The target is a DUF2188 domain-containing protein from Gammaproteobacteria.

Target sequence: MGFDQKGFLVFRVKQGNAGKWNVMEAGIEKPLASFDTQKDAIEYAHDLGSTKNGSKLEIFNERGVQIAEVDTTSSPRRE

Starting nanobody, numbered sequentially along the chain: QVQLQESGGGLVQSGGSLRLSCAASRNIDNMLVIGWYRQAPGNQRELVASIFYTGNTRYVDSVKGRFTISRDIAENTVYLQMNSLNPEDTAVYYCKGLFFEGDSVGDYWGKGTQVTVSS

Structure prediction before any mutation:
Amino acid sequence: MGFDQKGFLVFRVKQGNAGKWNVMEAGIEKPLASFDTQKDAIEYAHDLGSTKNGSKLEIFNERGVQIAEVDTTSSPRRE
Amino acid sequence: QVQLQESGGGLVQSGGSLRLSCAASRNIDNMLVIGWYRQAPGNQRELVASIFYTGNTRYVDSVKGRFTISRDIAENTVYLQMNSLNPEDTAVYYCKGLFFEGDSVGDYWGKGTQVTVSS
């Protein structure tokens, strides 16, 4: 389950083995994609999130510290 | 920190055109993505168009073929050219940017510019 408490999908950009940058969906161990650079991983994750109703992107540095949380929601919800 | 300032909004007749500008307070060559969002009364903000550090662009379906996002790195500015405007394009338009800041990433919003399209 890759959602936060409000039903938003959560994507993460984290460094994995061998210096690769993984795009992850919260709650799922297998990476969606891997990239040589953090920038490419962020671009992929942001583009992916922008196609979803209600998404966030959490970005981590090479020390595993979260350095950003970005709302990537592409469409408004009618309230 | 980055400050983003939108300009170019106004009142235009249906079928008309406007060009919005998003001026950044510092060099945009360290951008990751800069995008335009809009918010009509009673709605949440929605993505309109994005431009990435690679130069790649994305558009929502409702504006494809009518709107063009572009950048001028020398002027630290991102543009949104809006053609064939209709009343459903009426909204406050916001510039949003994601930038590297050394060992961190900053996410910044402009204050918005009003676009009103009359029938």

All structures and binding changes below are computed predictions, not measurements.

## Round 1: T54V and V105Y

In the binder's CDR2, T54 grazed target E43, while V105 in CDR3 lay against target I59 and A68. Mutating both was predicted to impair binding, so the starting sequence remained the working design. The model could not place the mutant reliably. Tyrosine may have been too bulky for that hydrophobic patch, but the loss of the threonine hydroxyl could also have mattered.

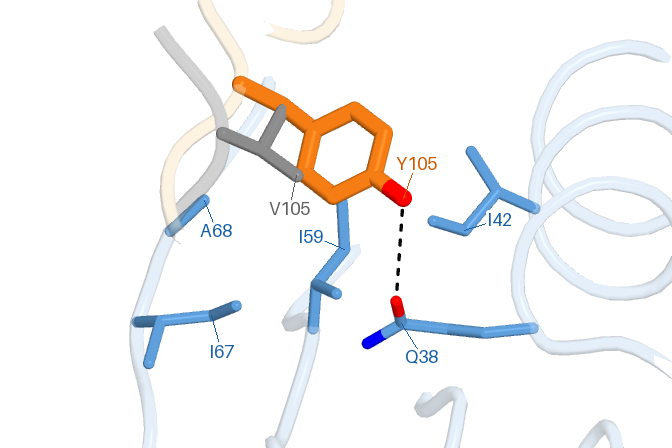
V105Y near target Q38, I42, I59, I67 and A68, with the old side chain gray, the new one orange and target residues blue. These views use one predicted model apiece and draw its polar contacts as dashes; the text counts only contacts that most of the models share.

## Round 2: Y53H

Y53 in CDR2 rested against K39 and E43 on the target's helix and hydrogen-bonded to D40. With histidine there, predicted binding improved, and this became the working design. H53 kept those contacts and added a hydrogen bond to E43. Its compact ring, with two nitrogens, probably suited the neighboring carboxylates better than a single tyrosine hydroxyl did.

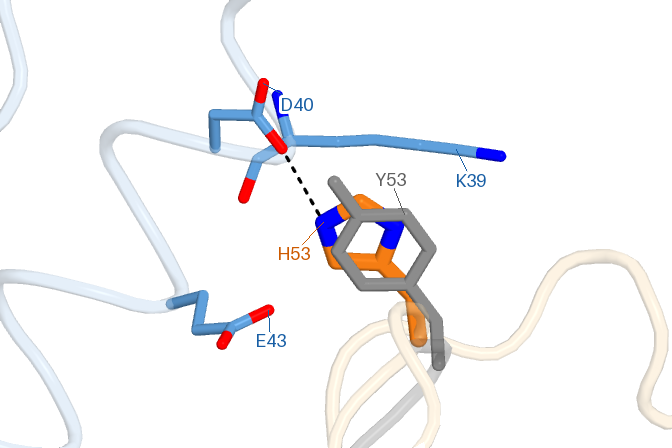
Y53H with target K39, D40 and E43.

## Round 3: D103L and D107S

These CDR3 aspartates were now peripheral, D103 brushing target I67 and D107 target V70. The double mutant ranked worse and was dropped. It had no dependable binding pose, and such faint original contacts do not explain why.

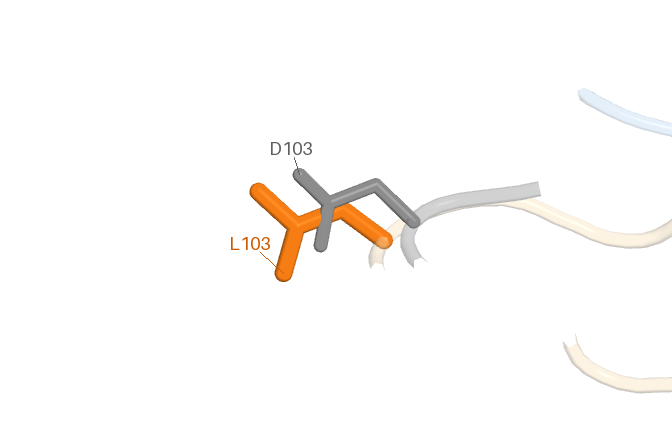
D103L, with no target residue near enough to draw.

## Round 4: H53Q

Binder H53 contacted target K39 and hydrogen-bonded to D40 and E43. The predicted effect of glutamine was negative, so histidine stayed. No trustworthy pose emerged. Glutamine can also donate hydrogen bonds, which suggests that the flat, rigid ring shared by tyrosine and histidine mattered too.

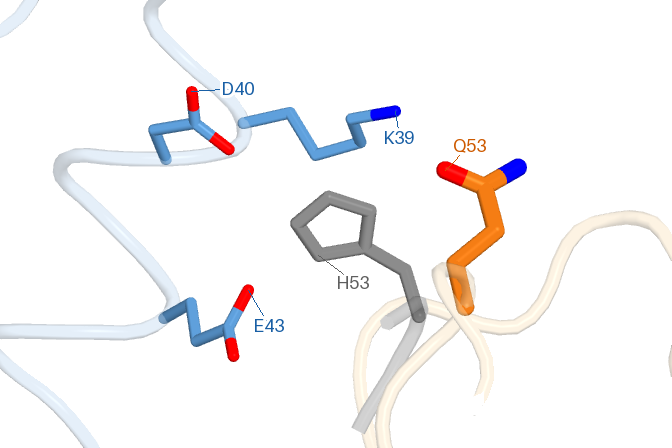
H53Q beside target K39, D40 and E43.

## Round 5: S104D

S104 in CDR3 only skimmed target I67. Predicted binding was reduced with aspartate, which was not kept. D104 made no consistent contact with the target, and an extra charge beside the binder's own D103 may have disturbed the loop.

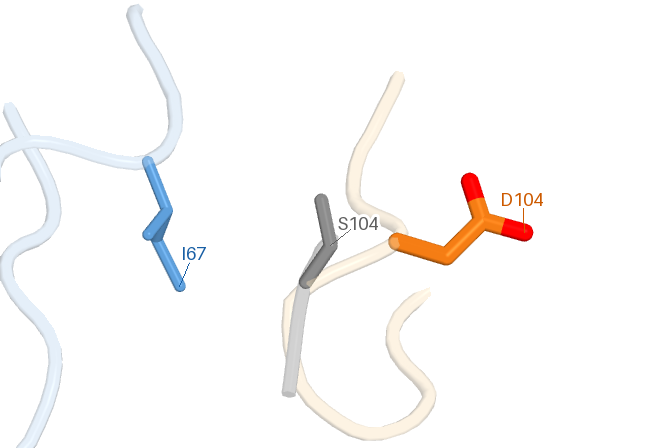
S104D near target I67.

## Round 6: L98V

L98 in CDR3 sat against V70 on a target strand. Shortening it to valine ranked worse, and leucine was retained. The binder adopted a different pose, with V98 against target A68. Leucine's extra reach probably helped hold the original arrangement.

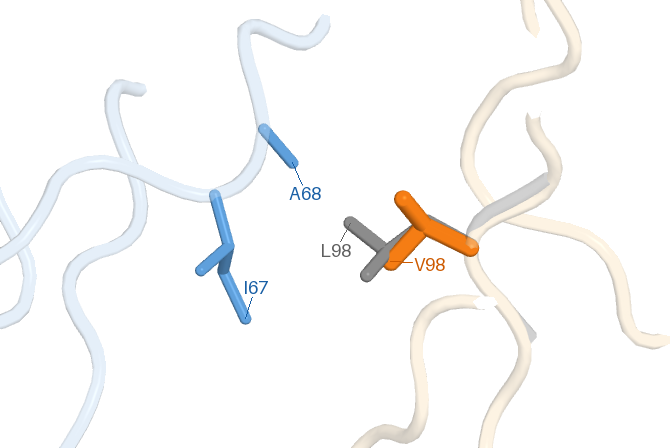
L98V with target I67 and A68, the old binder overlaid on the new pose.

## Round 7: F52Q and D103S

The ring of CDR2's F52 lay across target E43, H46 and D47, whereas binder D103 hardly reached target I67. Together the mutations were predicted to impair binding and were discarded. The complex could not be modelled with confidence. Losing the ring's broad contact is a plausible cause, though D103S may have contributed.

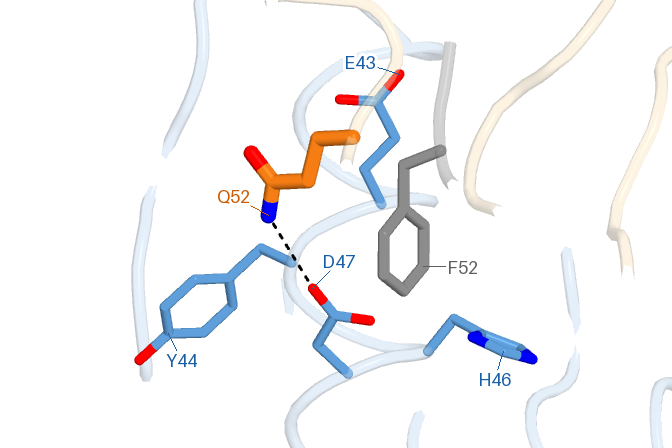
F52Q facing target E43, Y44, H46 and D47.

## Round 8: F52W

Here binder F52 alone was changed, at the same spot against target E43, H46 and D47. Tryptophan ranked far worse, leaving phenylalanine in place. Again there was no reliable pose. Being aromatic was evidently not enough, and the fused rings were probably too wide for the space along the helix.

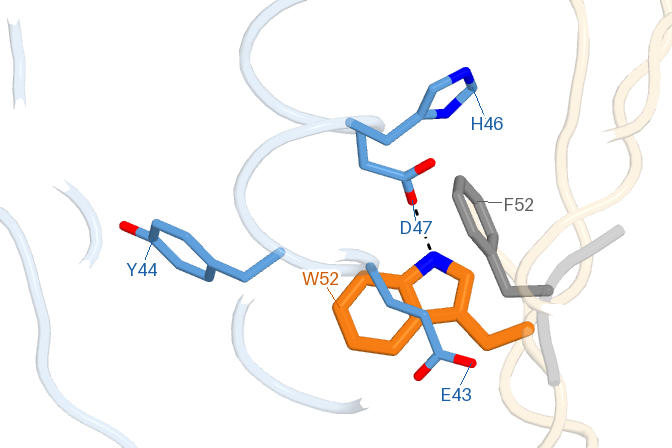
F52W facing target E43, Y44, H46 and D47.

## Round 9: N56R

N56 in CDR2 formed a hydrogen bond with target E43. Arginine had a positive predicted effect and joined H53 in the working design. R56 made salt bridges with E43 and D47, which lie one helical turn apart. A long, positively charged side chain could span these acids, likely explaining the gain.

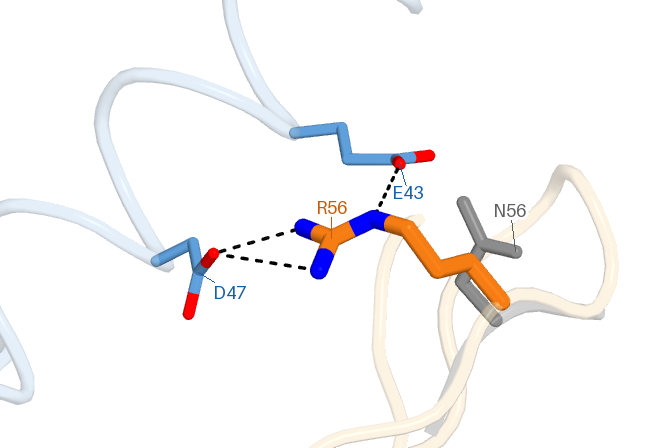
N56R with target E43 and D47.

## Round 10: F100Q

F100 in CDR3 nestled against target Q38, K39 and I42. Glutamine reduced predicted binding and was rejected. Q100 hydrogen-bonded to Q38 but gave up the ring's packing. Elsewhere, binder K96 gained a hydrogen bond to the target's D71 backbone, and binder D103 gained contacts with target N61 and I67, while framework L47 lost its backbone hydrogen bond to target S74. The new contacts apparently did not repay those losses.

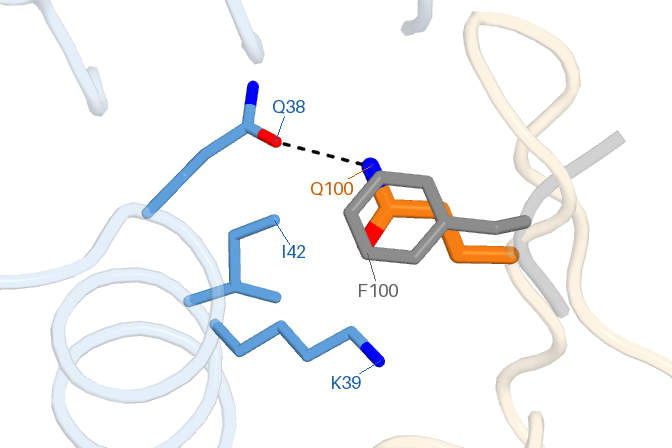
F100Q beside target Q38, K39 and I42.

## Round 11: S104G

Binder S104 still made only glancing contact with target I67. The glycine variant ranked worse, so serine remained. G104 grazed I67 much as before, leaving the result unexplained by contacts, although glycine may have loosened the loop.

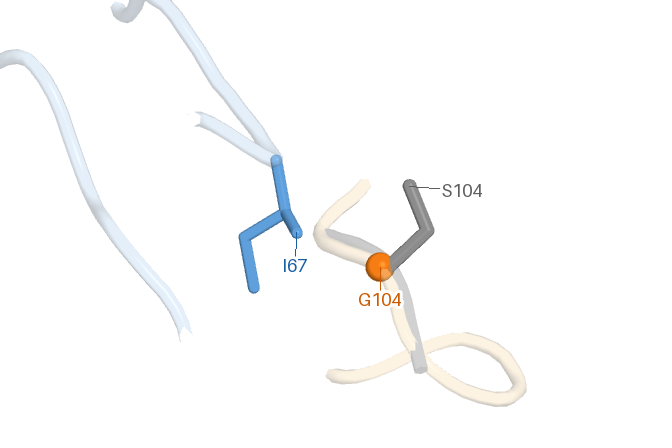
S104G near target I67.

## Round 12: L32M and D103P

L32 in CDR1 pressed against target K39 and I42, and binder D103 now formed a salt bridge with target R63. Predicted binding was sharply reduced by the pair, and neither was kept. The model found no convincing pose. Methionine may have fitted the helix poorly, or proline may have cost the salt bridge and distorted CDR3.

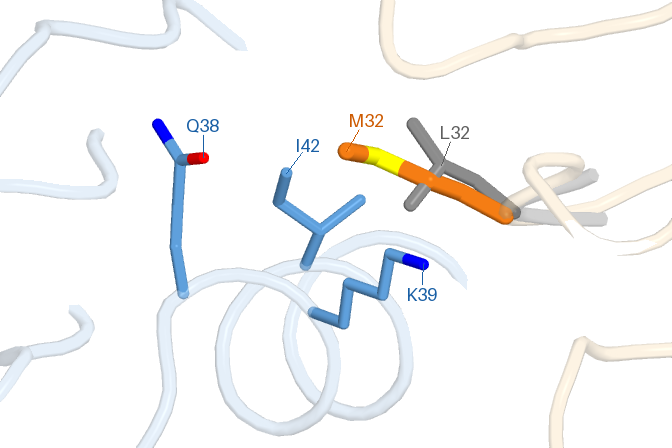
L32M with target Q38, K39 and I42.

## Round 13: D103V and S104K

Binder D103 was paired with target R63, and its neighbor S104 lightly touched target I67. This combination was predicted to impair binding and was set aside. Both new residues merely brushed I67, the salt bridge disappeared, and binder R58 no longer lay against target D47. Trading an acid for a base near R63 may have been unfavorable, but the mutations' effects cannot be separated.

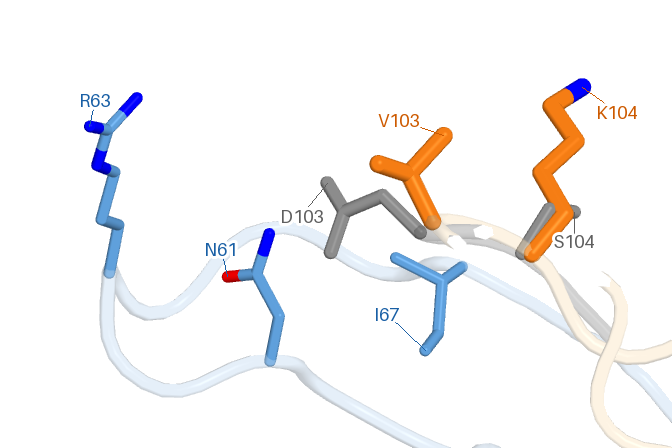
D103V and S104K near target N61, R63 and I67.

## Round 14: T54D

By this point, binder T54 both leaned on target E43 and hydrogen-bonded to it. Aspartate ranked much worse and was not adopted. D54 put a negative charge near target D40 and E43, and repulsion probably drove the accompanying shift in pose. Binder Y37 and R45 picked up contacts with target S50 and S74, respectively, but binder L47 lost its hold on S74, and H53 its hydrogen bond to D40.

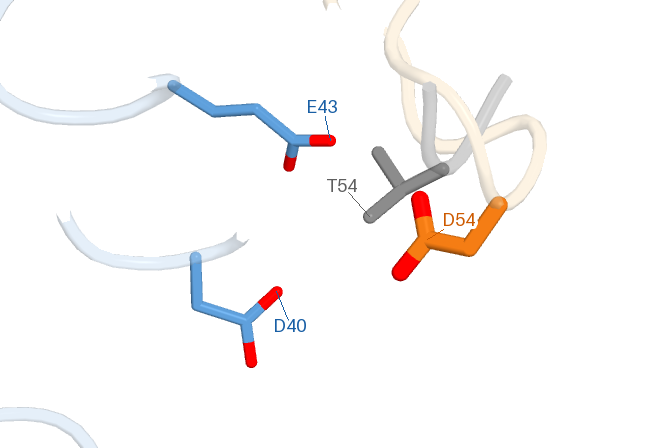
T54D beside target D40 and E43.

## Round 15: L32I and S104R

Binder L32 contacted target K39 and I42, while S104 sat at the fringe near target I67. The predicted effect was strongly negative, and the working design was unchanged. I32 kept I42 but lost K39, and R104 gained nothing beyond a faint touch on I67. Isoleucine's different branching may have spoiled the fit, though the arginine could share the blame.

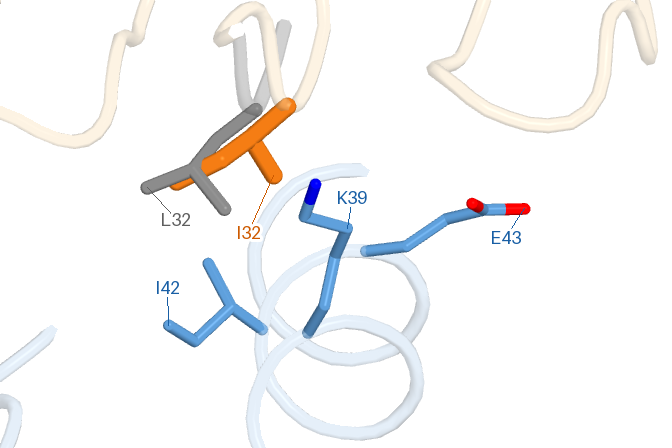
L32I with target K39, I42 and E43.

## Round 16: L32H

This time binder L32, against target K39 and I42, was mutated on its own. Histidine was predicted to impair binding greatly, so leucine stayed. H32 reached the same residues, but the pose shifted, breaking binder L47's contacts with target S74 and binder T54's hydrogen bond to E43. Along with the methionine and isoleucine variants, this suggested that leucine's particular shape helped seat the binder.

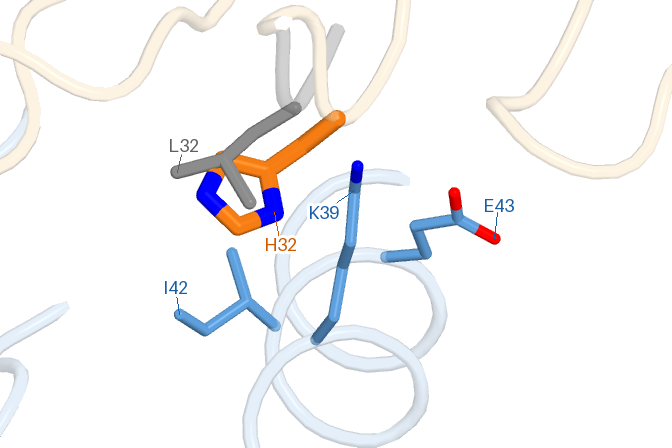
L32H with target K39, I42 and E43.

## Round 17: R56T

Binder R56 bridged target E43 and D47. With threonine, the design ranked far worse, and arginine was retained. Short and neutral, T56 had no persistent target contact, supporting the idea that reach and positive charge mattered here.

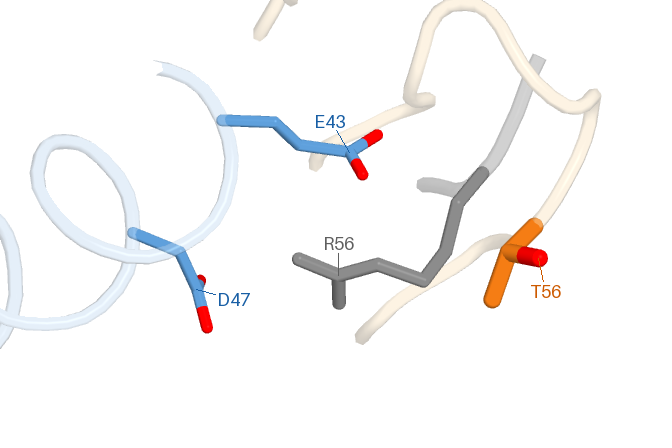
R56T near target E43 and D47.

## Round 18: F52Y and V105I

Binder F52 lay on target E43 and D47, and V105 on target I59 and A68. Predicted binding improved, and both mutations entered the working design. Y52 kept the ring contacts, also lay against target H46, and hydrogen-bonded to H46 and the backbone of D47. I105 extended the hydrophobic contact to target I67. Each small addition plausibly built on an existing fit, but neither was tested alone.

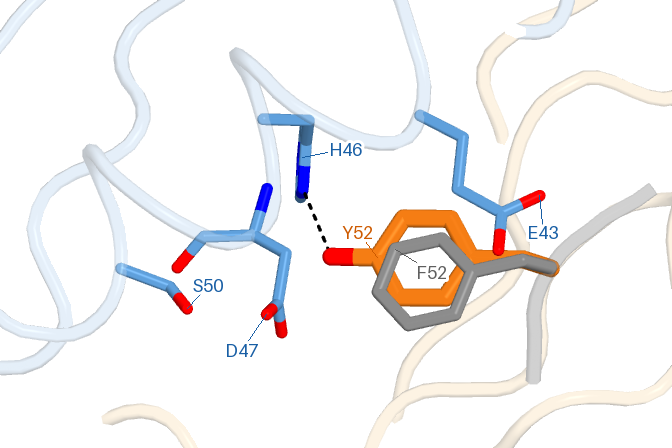
F52Y with target E43, H46, D47 and S50.

## Round 19: T54H

Binder T54 remained nestled against target E43 and hydrogen-bonded to it. Histidine had a large negative predicted effect and was not carried forward. H54 bonded to target D40 instead, and neighboring H53 lost its hydrogen bond to E43. The larger side chain probably disrupted a network that small, neutral threonine supported.

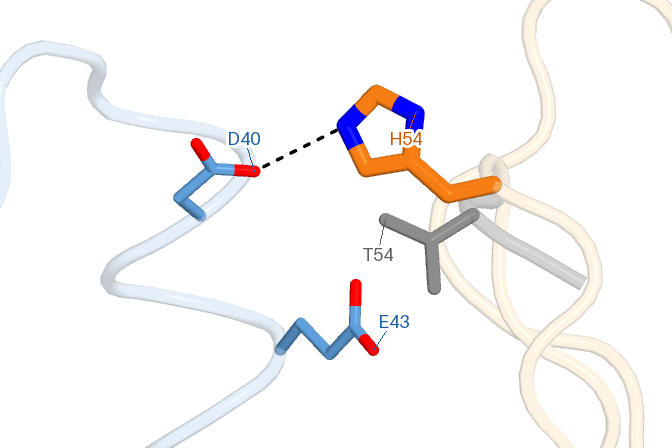
T54H beside target D40 and E43.

## The final design and what the target favors

The best design came from round 18 and carried F52Y, Y53H, N56R and V105I. It ranked far better than the start, with a moderately confident predicted interface.

Final sequence: QVQLQESGGGLVQSGGSLRLSCAASRNIDNMLVIGWYRQAPGNQRELVASIYHTGRTRYVDSVKGRFTISRDIAENTVYLQMNSLNPEDTAVYYCKGLFFEGDSIGDYWGKGTQVTVSS

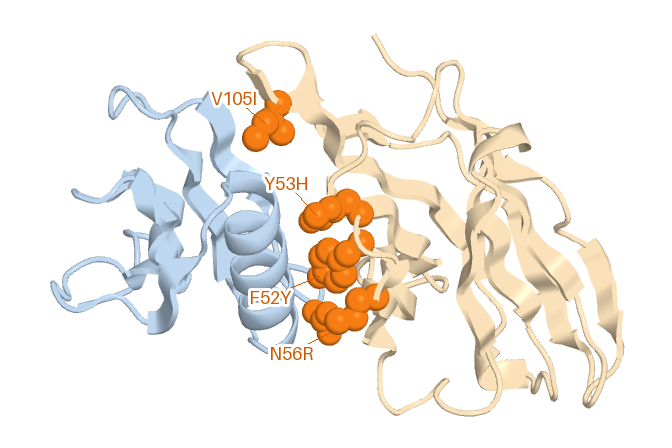
The final complex, with the target pale blue, the binder pale orange and the side chains that differ from the start as orange spheres.

The predictions favored a CDR2 that complements the target helix's acidic D40, E43 and D47. That meant histidine at binder position 53, threonine at 54 and arginine at 56, with R58 also pairing with D47. Position 52 suited a single aromatic ring, and tyrosine added hydrogen bonds around target H46 and D47.

Around that polar center, the predictions favored well-fitted hydrophobic side chains: binder L32 and F100 on the helix near target K39, L98 on target V70, and a branched aliphatic residue at 105 against target I59, I67 and A68. Binder V33, on target H46, and framework Q44 and L47, on target P76 and S74, also made contact but were never varied.

The modelled results argue against an acid or a bulky residue at binder position 54, tryptophan at 52, a short neutral residue at 56, shortening L98, and polar replacements for L32 or F100. Light contact did not make a position free to change: every variant altering binder D103 or S104 ranked worse, although D103 was only ever mutated alongside another residue.